The target was a DUF86 domain-containing protein from Micrococcales, possibly one domain of a longer chain. Its binding site was a mostly helical surface with a short loop, carrying a mix of charged, polar and hydrophobic side chains.

Target sequence: MDAARGVVSVCDALADMVGSDFDIFAADQRTQWAVEMGLIRIGEGINRIPADVLLRFPDQPWRKMVAMRNFAAHQYDDLDPRRVWTTLTRDVPALRSYLVEVVIPGLS

The starting design, a 90-residue minibinder: SKKEKEQAIIEDAGFDVNNEIYKLGLRPSKDLKATAKVVVDTMKKNGADLEKFGDKTIEILMSISGMSPEKEKEVVKELQKAFLEEAKKQ

The predicted pose of the binder on its target:
């Protein structure tokens, strides 16, 4: 439970940082560094969720979401701001919604 | 189906490699030889046929890299070449 709520908290913080304008995001290196750390924290947070819990909720690509911490941690020179933007505006909100609407209720 | 089983093999290997290179701090675009060794070692541990599944495992690994499509294609080719060289040492 606590790990899942921790991930939701990071998702909310990222949504607050990213804004709605890609060109502004692409020019804002400070925000990019902060959101990359947030993506790492999401991956680490998912890793703290017990495997038997994740198996109960198969409609999220958990391994892919954990894997994205690697591109944020190790690929600074090769990282494409468009890929980061897509992750932040599509994948993170989808993860947040699934956690809030399905996973956390299913644990209580 | 045979296609679903083969997809599972390359996905399991690709995600396992991703986890290993994260732990080791490797960057596929810059640490080509070391990354190729992790691909070989991981596939062997999983019992996956190197020749049959190596290229597609590398495609899976790089599809989650976060790099541009153009750079991804470049690194895929370089890593596949390094993988082949590493596999020959076996």
């Amino acid at each position: 439970m606590d790990a899942a709520r921790g991930v939701v908290s990071v998702c909310d913080a990222l949504a607050d940082m990213v804004g709605s304008d890609f060109d502004i995001f692409a020019a804002d290196q400070r925000t990019q560094w902060a959101v990359e750390m947030g993506l790492i924290r999401i991956g680490e947070g998912i890793n703290r969720i017990p495997a038997d819990v994740l198996l109960r909720f198969p409609d999220q690509p958990w391994r892919k979401m954990v894997a994205m911490r690697n591109f944020a941690a190790h690929q600074y020179d090769d990282l494409d701001p468009r890929r980061v933007w897509t992750t932040l505006t599509r994948d993170v909100p989808a993860l947040r919604s699934y956690l809030v609407e399905v996973v956390i209720p299913g644990l209580s | 189906s045979k296609k679903e089983k083969e997809q599972a093999i390359i996905e399991d290997a690709g995600f396992d490699v991703n986890n290993e290179i994260y732990k080791l701090g490797l960057r596929p675009s810059k640490d080509l030889k070391a990354t190729a060794k992790v691909v070989v070692d991981t596939m062997k541990k999983n019992g996956a046929d190197l020749e049959k599944f190596g290229d597609k495992t590398i495609e899976i690994l790089m599809s989650i890299s976060g790099m541009s499509p153009e750079k991804e294609k470049e690194v895929v080719k370089e890593l596949q070449k390094a993988f082949l060289e590493e596999a020959k040492k076996q």

All structures and effects on binding were computed, not measured. Each variant was made by swapping binder residues in the best design so far, the incumbent, and was compared with it.

## Variant 1: positions 18, 27 and 72

The swaps were asparagine 18 to valine, arginine 27 to asparagine and glutamate 72 to arginine. On the target, Asn18 of binder helix 1 had touched Ala67, loop residue Arg27 had touched His74, and Glu72 of helix 4 had formed a salt bridge with Arg83.

In the prediction, these swaps rendered the binder far less sticky, and the start remained the incumbent. No reliable complex emerged. Placing arginine opposite the target's Arg83 may have caused repulsion, though that swap was not isolated.

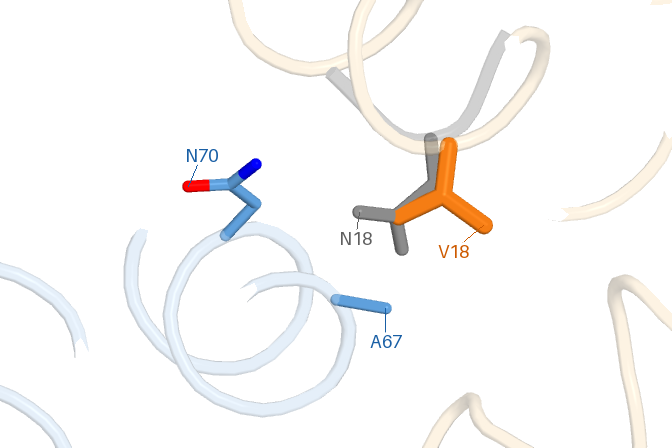
Asparagine 18 (gray) to valine (orange), beside target Ala67 and Asn70 (blue). Here and below, any dashes link polar atoms that lie close in one sampled model; the text counts only contacts that most of the models share.

## Variant 2: positions 22 and 27

Tyrosine 22 to aspartate came with arginine 27 to lysine. From helix 1, Tyr22 had hydrogen-bonded to target Glu44 and lain against Arg69, Asn70 and His74, the last also touched by binder Arg27.

Put simply, the pair made the binder stick much less tightly in the model, and it was dropped. No dependable pose was found. Losing a broad aromatic surface seemed a likelier cause than exchanging two positive residues.

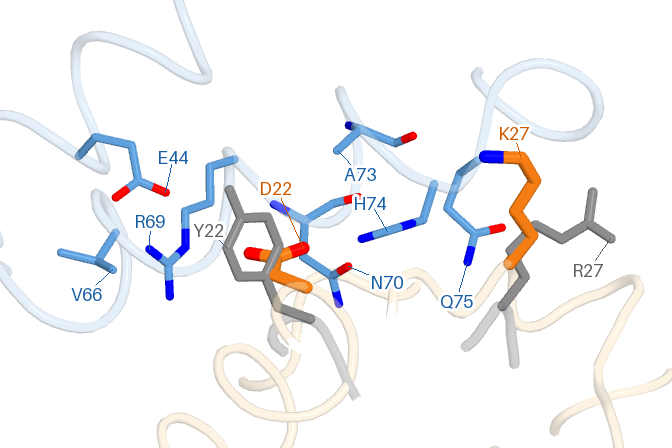
Tyrosine 22 to aspartate and arginine 27 to lysine, overlaid on the earlier pose near target Glu44, Arg69, Asn70 and His74.

## Variant 3: position 66

The lone swap was glycine 66 to leucine, in the loop after helix 3. The glycine's backbone had hydrogen-bonded to that of target Asp80.

With leucine there, the predicted result was an improvement in binding, and this variant became the incumbent. Leu66 kept the backbone bond and settled against target Met68, Leu79 and Arg83, probably covering a greasy patch that glycine left open. Binder Leu61 and Ile64 also reached target Phe71, while binder Asn19 moved its hydrogen bond from target Arg69 to Asn70.

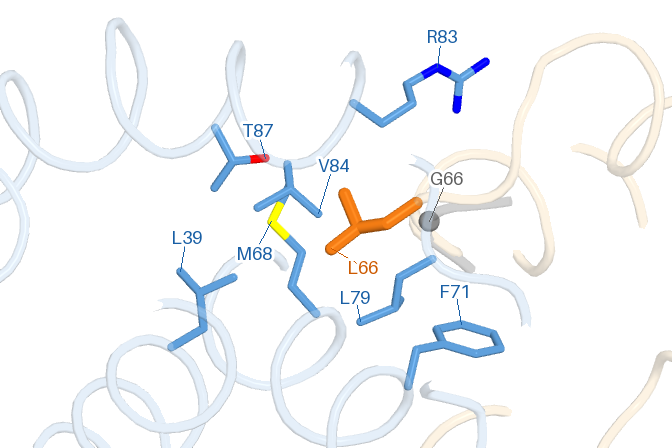
Glycine 66 to leucine, among target Met68, Phe71, Leu79 and Arg83.

## Variant 4: position 15

Phenylalanine 15 to tyrosine altered a helix 1 ring that had rested on target Arg63, Lys64 and Ala67.

As modelled, the swap left the binder about as sticky as before, so the incumbent stayed. Tyr15 met the same residues, suggesting that the ring mattered and the hydroxyl added little. Binder Asp16 gained a salt bridge to target Arg63, while Asn19 lost its bond to target Asn70.

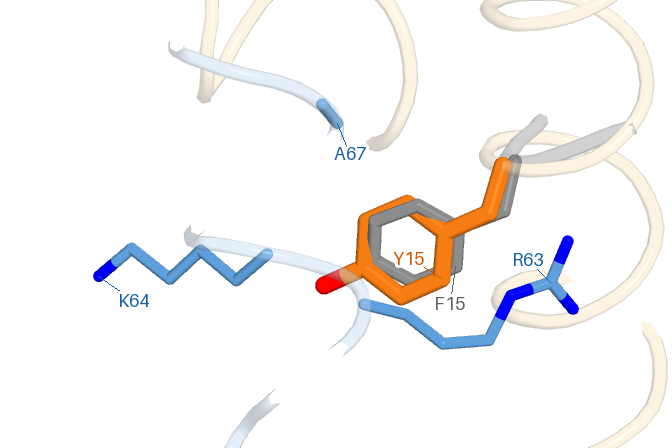
Phenylalanine 15 to tyrosine, against target Arg63, Lys64 and Ala67.

## Variant 5: positions 28 and 64

This variant combined proline 28 to valine, in a loop, with isoleucine 64 to alanine, in helix 3. Pro28 had touched target Phe71 and Gln75, and Ile64 had touched target Lys64, Ala67 and Phe71.

In short, the binder was predicted to stick more tightly, and both swaps were carried forward. Val28 stayed against target Gln75, and the backbones of binder Val28 and Leu26 both gained hydrogen bonds to it. Ala64 nestled against target Ala67, Met68 and Phe71, although a few contacts elsewhere lapsed. Removing proline freed a backbone NH, and alanine may have let the helices sit closer, but the credit could not be divided.

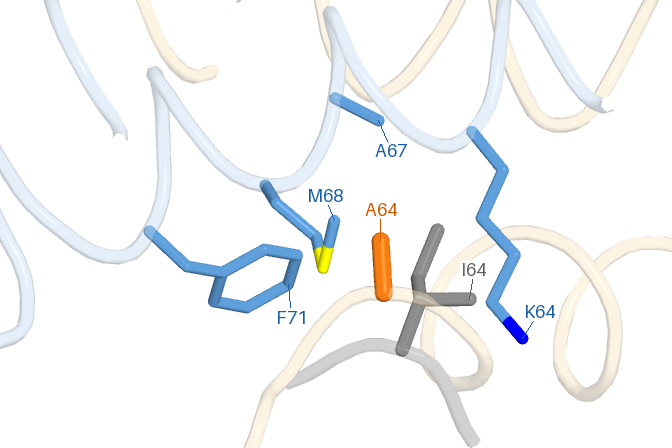
Isoleucine 64 to alanine, facing target Lys64, Ala67, Met68 and Phe71.

## Variant 6: position 72

Glutamate 72 to proline changed the helix 4 residue that had formed a salt bridge with target Arg83.

Once the binder took on proline, the computed result was a large loss of binding, with no trustworthy pose, and the incumbent held. Proline both removed the charge and could have distorted the helix, so either might have been responsible.

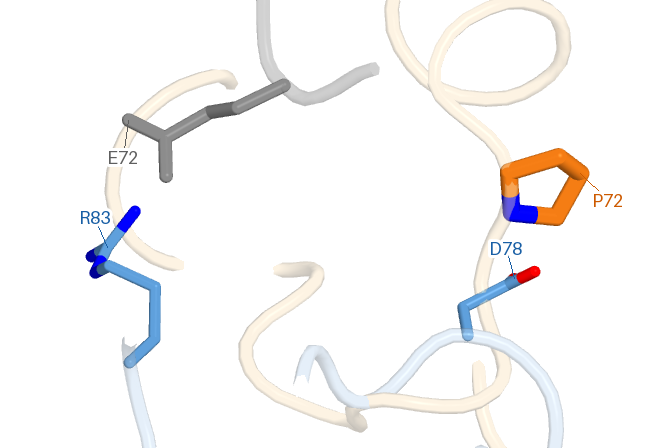
Glutamate 72 to proline, overlaid on the earlier pose near target Asp78 and Arg83.

## Variant 7: positions 15, 18 and 72

The swaps were phenylalanine 15 to aspartate, asparagine 18 to glutamine and glutamate 72 to glutamine. Their target partners had been Arg63, Lys64 and Ala67 for Phe15, Ala67 and Asn70 for Asn18, and Arg83 for Glu72.

In the calculation, the trio rendered the binder much less sticky, and it was set aside. The binder could not be placed with confidence, plausibly because it had given up an aromatic ring and a charge pair at once.

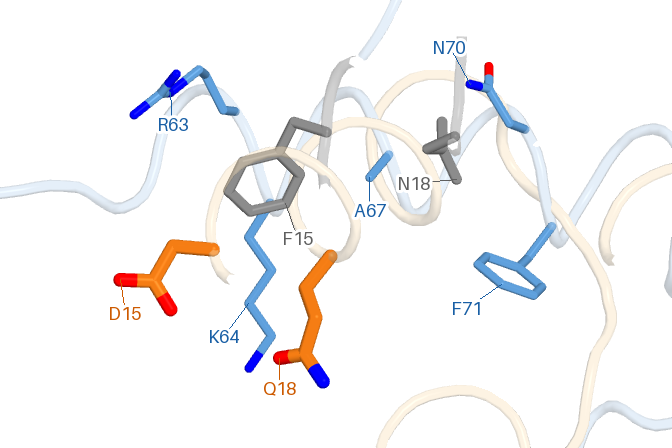
Phenylalanine 15 to aspartate and asparagine 18 to glutamine, overlaid on the earlier pose near target Arg63, Ala67 and Asn70.

## Variant 8: positions 21, 27 and 64

Isoleucine 21 to methionine joined arginine 27 to glycine and alanine 64 to glutamine. Ile21 in helix 1 had grazed target Gln75, Arg27 had by now paired with target Asp77, and Ala64 had met target Ala67, Met68 and Phe71.

Put simply, the modelled binder stuck less tightly, and the swaps were not kept. Met21 found no steady partner, Gly27 only brushed target His74 and Gln75, and Gln64 lost target Met68. The missing salt bridge, along with Leu26's lost backbone bond to target Gln75, may have outweighed contacts gained elsewhere.

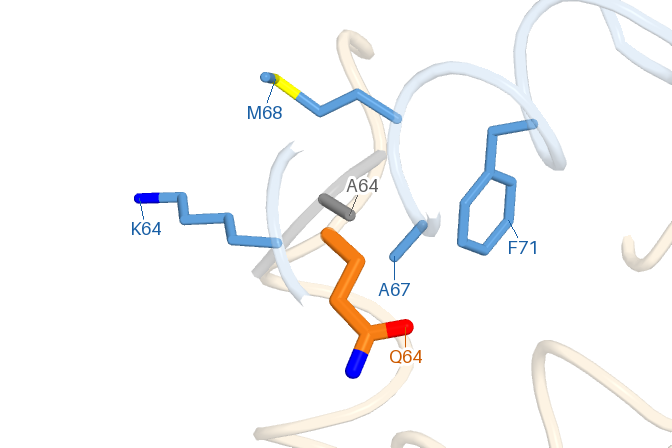
Alanine 64 to glutamine, beside target Lys64, Ala67, Met68 and Phe71.

## Variant 9: positions 66 and 71

Leucine 66 to alanine was paired with lysine 71 to arginine. Leu66 had covered target Met68, Leu79 and Arg83, whereas Lys71 in helix 4 had scarcely reached target Asp78.

With both swaps, the expected result was a severe loss of binding, and the incumbent stayed. No reliable pose emerged. Trimming leucine probably cost hydrophobic contact, but the start had docked with glycine there, so that explanation was incomplete.

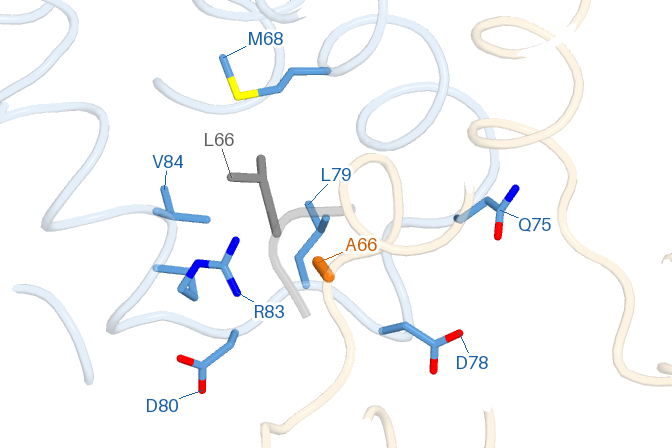
Leucine 66 to alanine, overlaid on the earlier pose near target Met68, Leu79 and Arg83.

## Variant 10: positions 12, 18 and 66

The swaps were aspartate 12 to glutamine, asparagine 18 to alanine and leucine 66 to tryptophan. Asp12 in helix 1 had formed a salt bridge with target Arg63, Asn18 had touched target Ala67 and Asn70, and Leu66 had sat on target Met68, Leu79 and Arg83.

In the model, these changes rendered the binder far less sticky, and they were discarded. Gln12 made only a hydrogen bond to Arg63, and Ala18 lost Asn70. Trp66 reached further, adding target Leu39, Ala72, Val84 and a hydrogen bond to Thr87. Either its bulk fitted poorly or the helix 1 losses may have dominated.

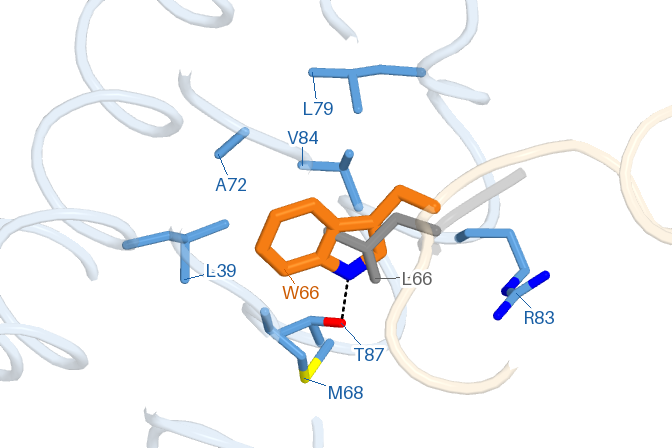
Leucine 66 to tryptophan, among target Leu39, Met68, Leu79, Val84 and Thr87.

## Variant 11: position 15

Phenylalanine 15 to leucine replaced the ring lying across target Arg63, Lys64 and Ala67.

Simply put, this one swap was predicted to make the binder stick far less tightly, and it was dropped. No convincing complex formed. Since tyrosine had been tolerated, the position apparently needed a flat aromatic face, beyond mere hydrophobicity.

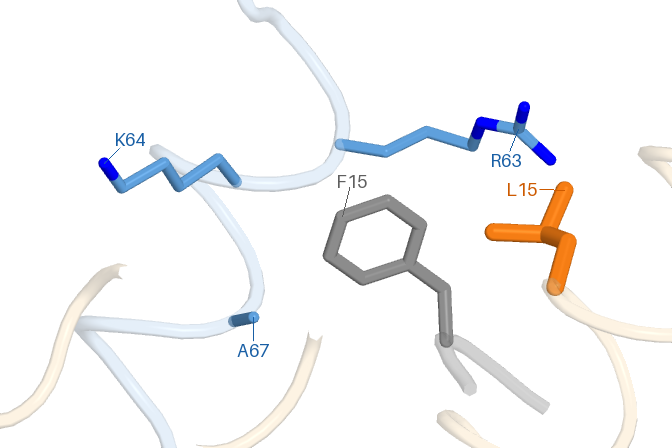
Phenylalanine 15 to leucine, overlaid on the earlier pose near target Arg63, Lys64 and Ala67.

## Variant 12: positions 15, 64 and 65

Phenylalanine 15 to serine came with alanine 64 to arginine and serine 65 to glutamine. Phe15 had spanned target Arg63, Lys64 and Ala67. In helix 3, Ala64 had touched target Ala67 and Met68 and shared target Phe71 with Ser65.

When the binder took on all three, predicted binding fell sharply, and the incumbent held. Ser15 retained only Arg63, and Arg64 lost Met68 and Phe71 while meeting the target's positive Lys64. Gln65 kept Phe71 and added a backbone hydrogen bond to target Arg83, seemingly too little to offset the lost packing.

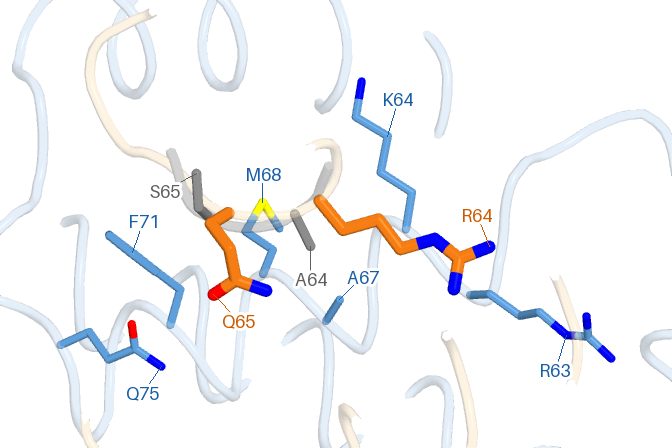
Alanine 64 to arginine and serine 65 to glutamine, near target Lys64, Ala67, Met68 and Phe71.

## Variant 13: positions 62 and 64

Methionine 62 to glycine and alanine 64 to leucine both lay in helix 3. Each old residue had touched target Phe71, and the alanine also Ala67 and Met68.

As computed, the pair rendered the binder much less sticky, and neither swap was retained. The pose was uncertain. Glycine may have loosened the helix, or leucine may have crowded a close approach to the target.

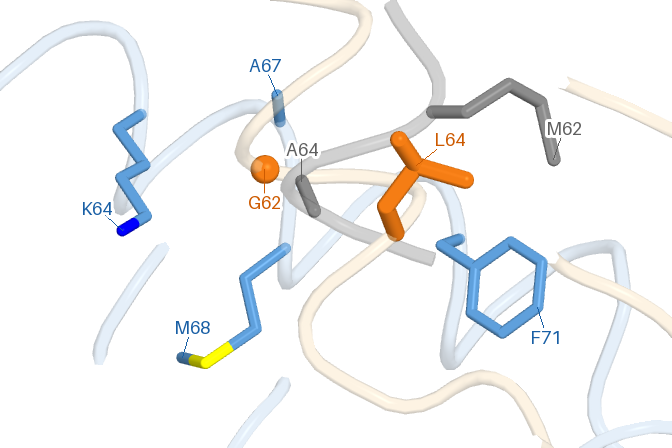
Methionine 62 to glycine and alanine 64 to leucine, near target Ala67, Met68 and Phe71.

## Variant 14: position 26

Leucine 26 to phenylalanine changed a loop residue whose backbone had hydrogen-bonded to target Gln75.

In plain terms, the binder was expected to stick much as before, and the incumbent stayed. Phe26 kept that bond, and binder Asn19 regained one to target Asn70. A contact made through the backbone probably depended little on the side chain.

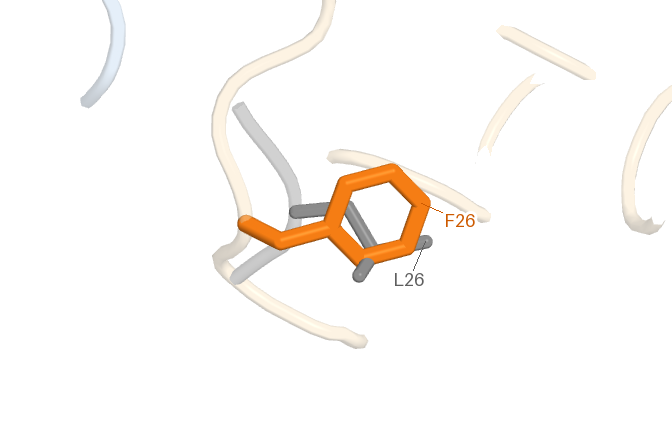
Leucine 26 to phenylalanine, with no target residue near enough to draw.

## Variant 15: position 65

The single swap was serine 65 to methionine, where helix 3 had rested against target Phe71.

With methionine in place, the modelled result was a large loss of binding, so serine remained. Met65 still touched Phe71 and binder Leu66 added target Val84, but binder Phe15 lost target Lys64 and Ala67. The longer side chain may have shifted the binder and lifted that ring away.

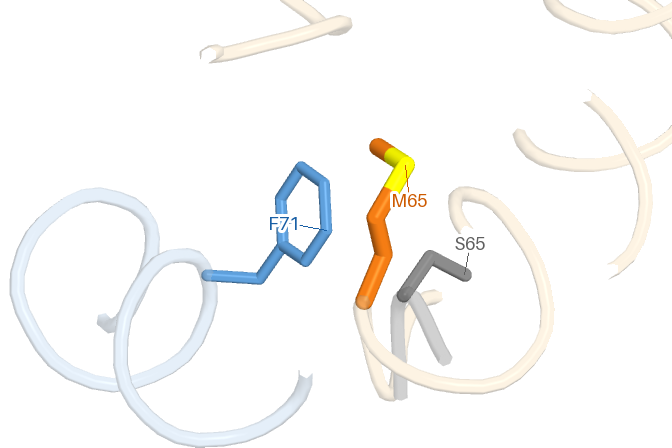
Serine 65 to methionine, beside target Phe71.

## Variant 16: position 11

Glutamate 11 to lysine reversed a helix 1 charge that had only skimmed target Arg63.

In the prediction, this rendered the binder far less sticky, with no credible pose, and the swap was dropped. So faint a contact did not explain the result. Repulsion from Arg63 or a disturbance within the binder was possible.

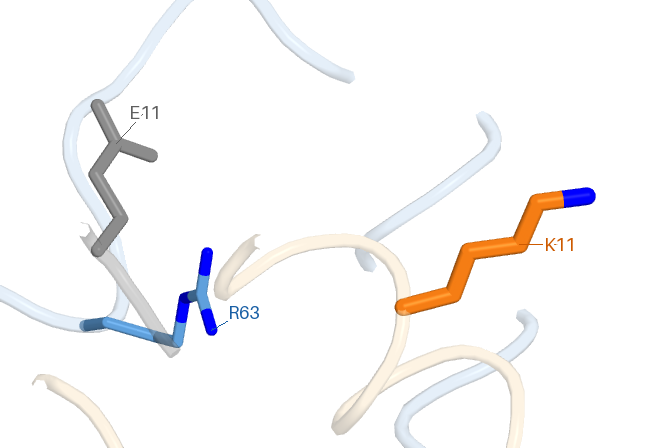
Glutamate 11 to lysine, overlaid on the earlier pose near target Arg63.

## Variant 17: positions 15, 18 and 63

The swaps were phenylalanine 15 to tyrosine, asparagine 18 to serine and serine 63 to aspartate. Phe15 had lain on target Arg63, Lys64 and Ala67, and Asn18 on target Ala67 and Asn70. Ser63 in helix 3 had lightly touched target Lys64 and Arg83.

Put simply, the three made the binder stick far more tightly in the model, and this variant became the incumbent. Tyr15 kept the ring's contacts, Ser18 hydrogen-bonded to Asn70 through both backbone and side chain, and Asp63 formed a salt bridge with Lys64. Binder Asn19 also bonded to Asn70. Because tyrosine alone had been neutral earlier, the new polar links were the likelier cause, though neither of the other swaps was tested alone.

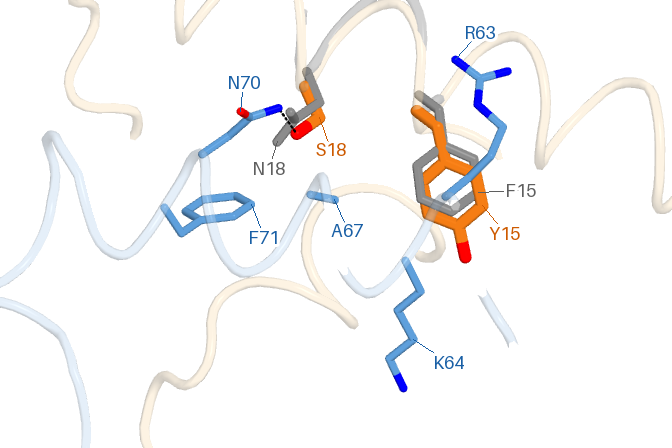
Phenylalanine 15 to tyrosine and asparagine 18 to serine, near target Arg63, Lys64, Ala67 and Asn70.

## Variant 18: positions 64 and 66

Alanine 64 to arginine accompanied leucine 66 to isoleucine. Ala64 had fitted against target Ala67, Met68 and Phe71, and Leu66 against target Met68, Leu79 and Arg83.

With these swaps, the predicted result was a steep loss of binding, and the incumbent stood. Ile66 kept leucine's partners and added target Val84. Arg64 lost Phe71 and came close to target Lys64 and Arg90, while binder Asp16 lost its salt bridge to target Arg63. Repulsion between positive charges was the likeliest cause, although isoleucine could have contributed.

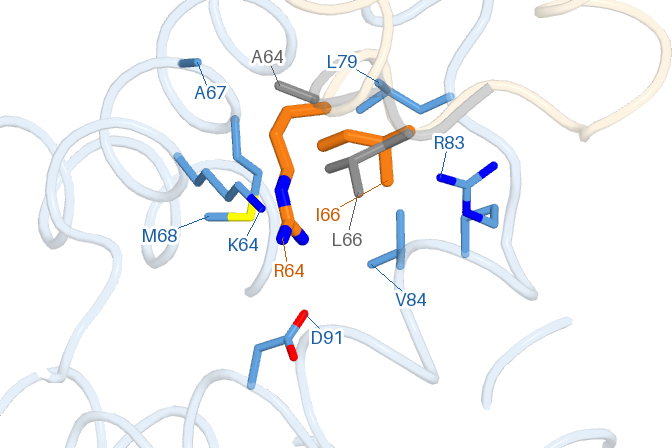
Alanine 64 to arginine and leucine 66 to isoleucine, among target Lys64, Met68, Leu79 and Arg83.

## What the predictions favored

The best design was variant 17, predicted to bind far better than the start. It carried phenylalanine 15 to tyrosine, asparagine 18 to serine, proline 28 to valine, serine 63 to aspartate, isoleucine 64 to alanine and glycine 66 to leucine.

Final sequence: SKKEKEQAIIEDAGYDVSNEIYKLGLRVSKDLKATAKVVVDTMKKNGADLEKFGDKTIEILMDASLMSPEKEKEVVKELQKAFLEEAKKQ

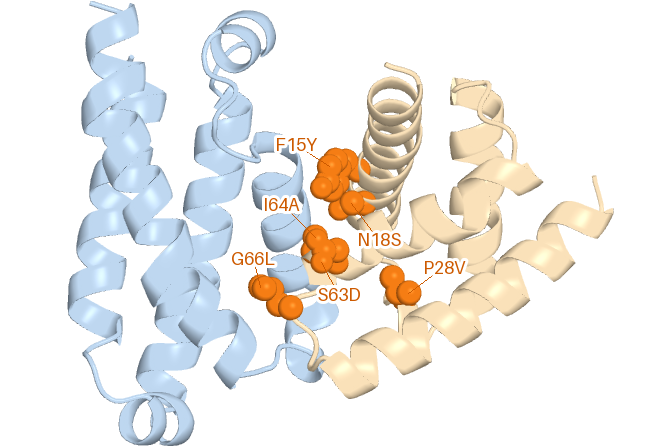
The final complex, with the target pale blue, the binder pale orange and the side chains that differ from the start as orange spheres.

Along helix 1, the predictions favored an aromatic ring at binder position 15, lying over target Arg63, Lys64 and Ala67, with aspartates at 12 and 16 pairing with Arg63. Binder Ser18 and Asn19 supplied hydrogen bonds to target Asn70, and Tyr22 covered target Arg69, Asn70, Ala73 and His74. The following loop held target Gln75 through the backbone at positions 26 and 28, while Arg27 and Ser29 met target Asp77 and Asp78.

Around target Met68, Phe71 and Leu79, the favored arrangement was small side chains at binder positions 64 and 65, then leucine at 66 with its backbone bonded to target Asp80. Acidic residues at 63 and 72 matched target Lys64 and Arg83.

The clearest things to avoid, each tested alone, were leucine at 15, lysine at 11, methionine at 65 and proline at 72. Combined swaps also argued, less directly, against enlarging Ala64 or making it positive, and against replacing Tyr22 or Leu66. Overall, the predictions favored a close fit and complementary charges over simply touching more of the target.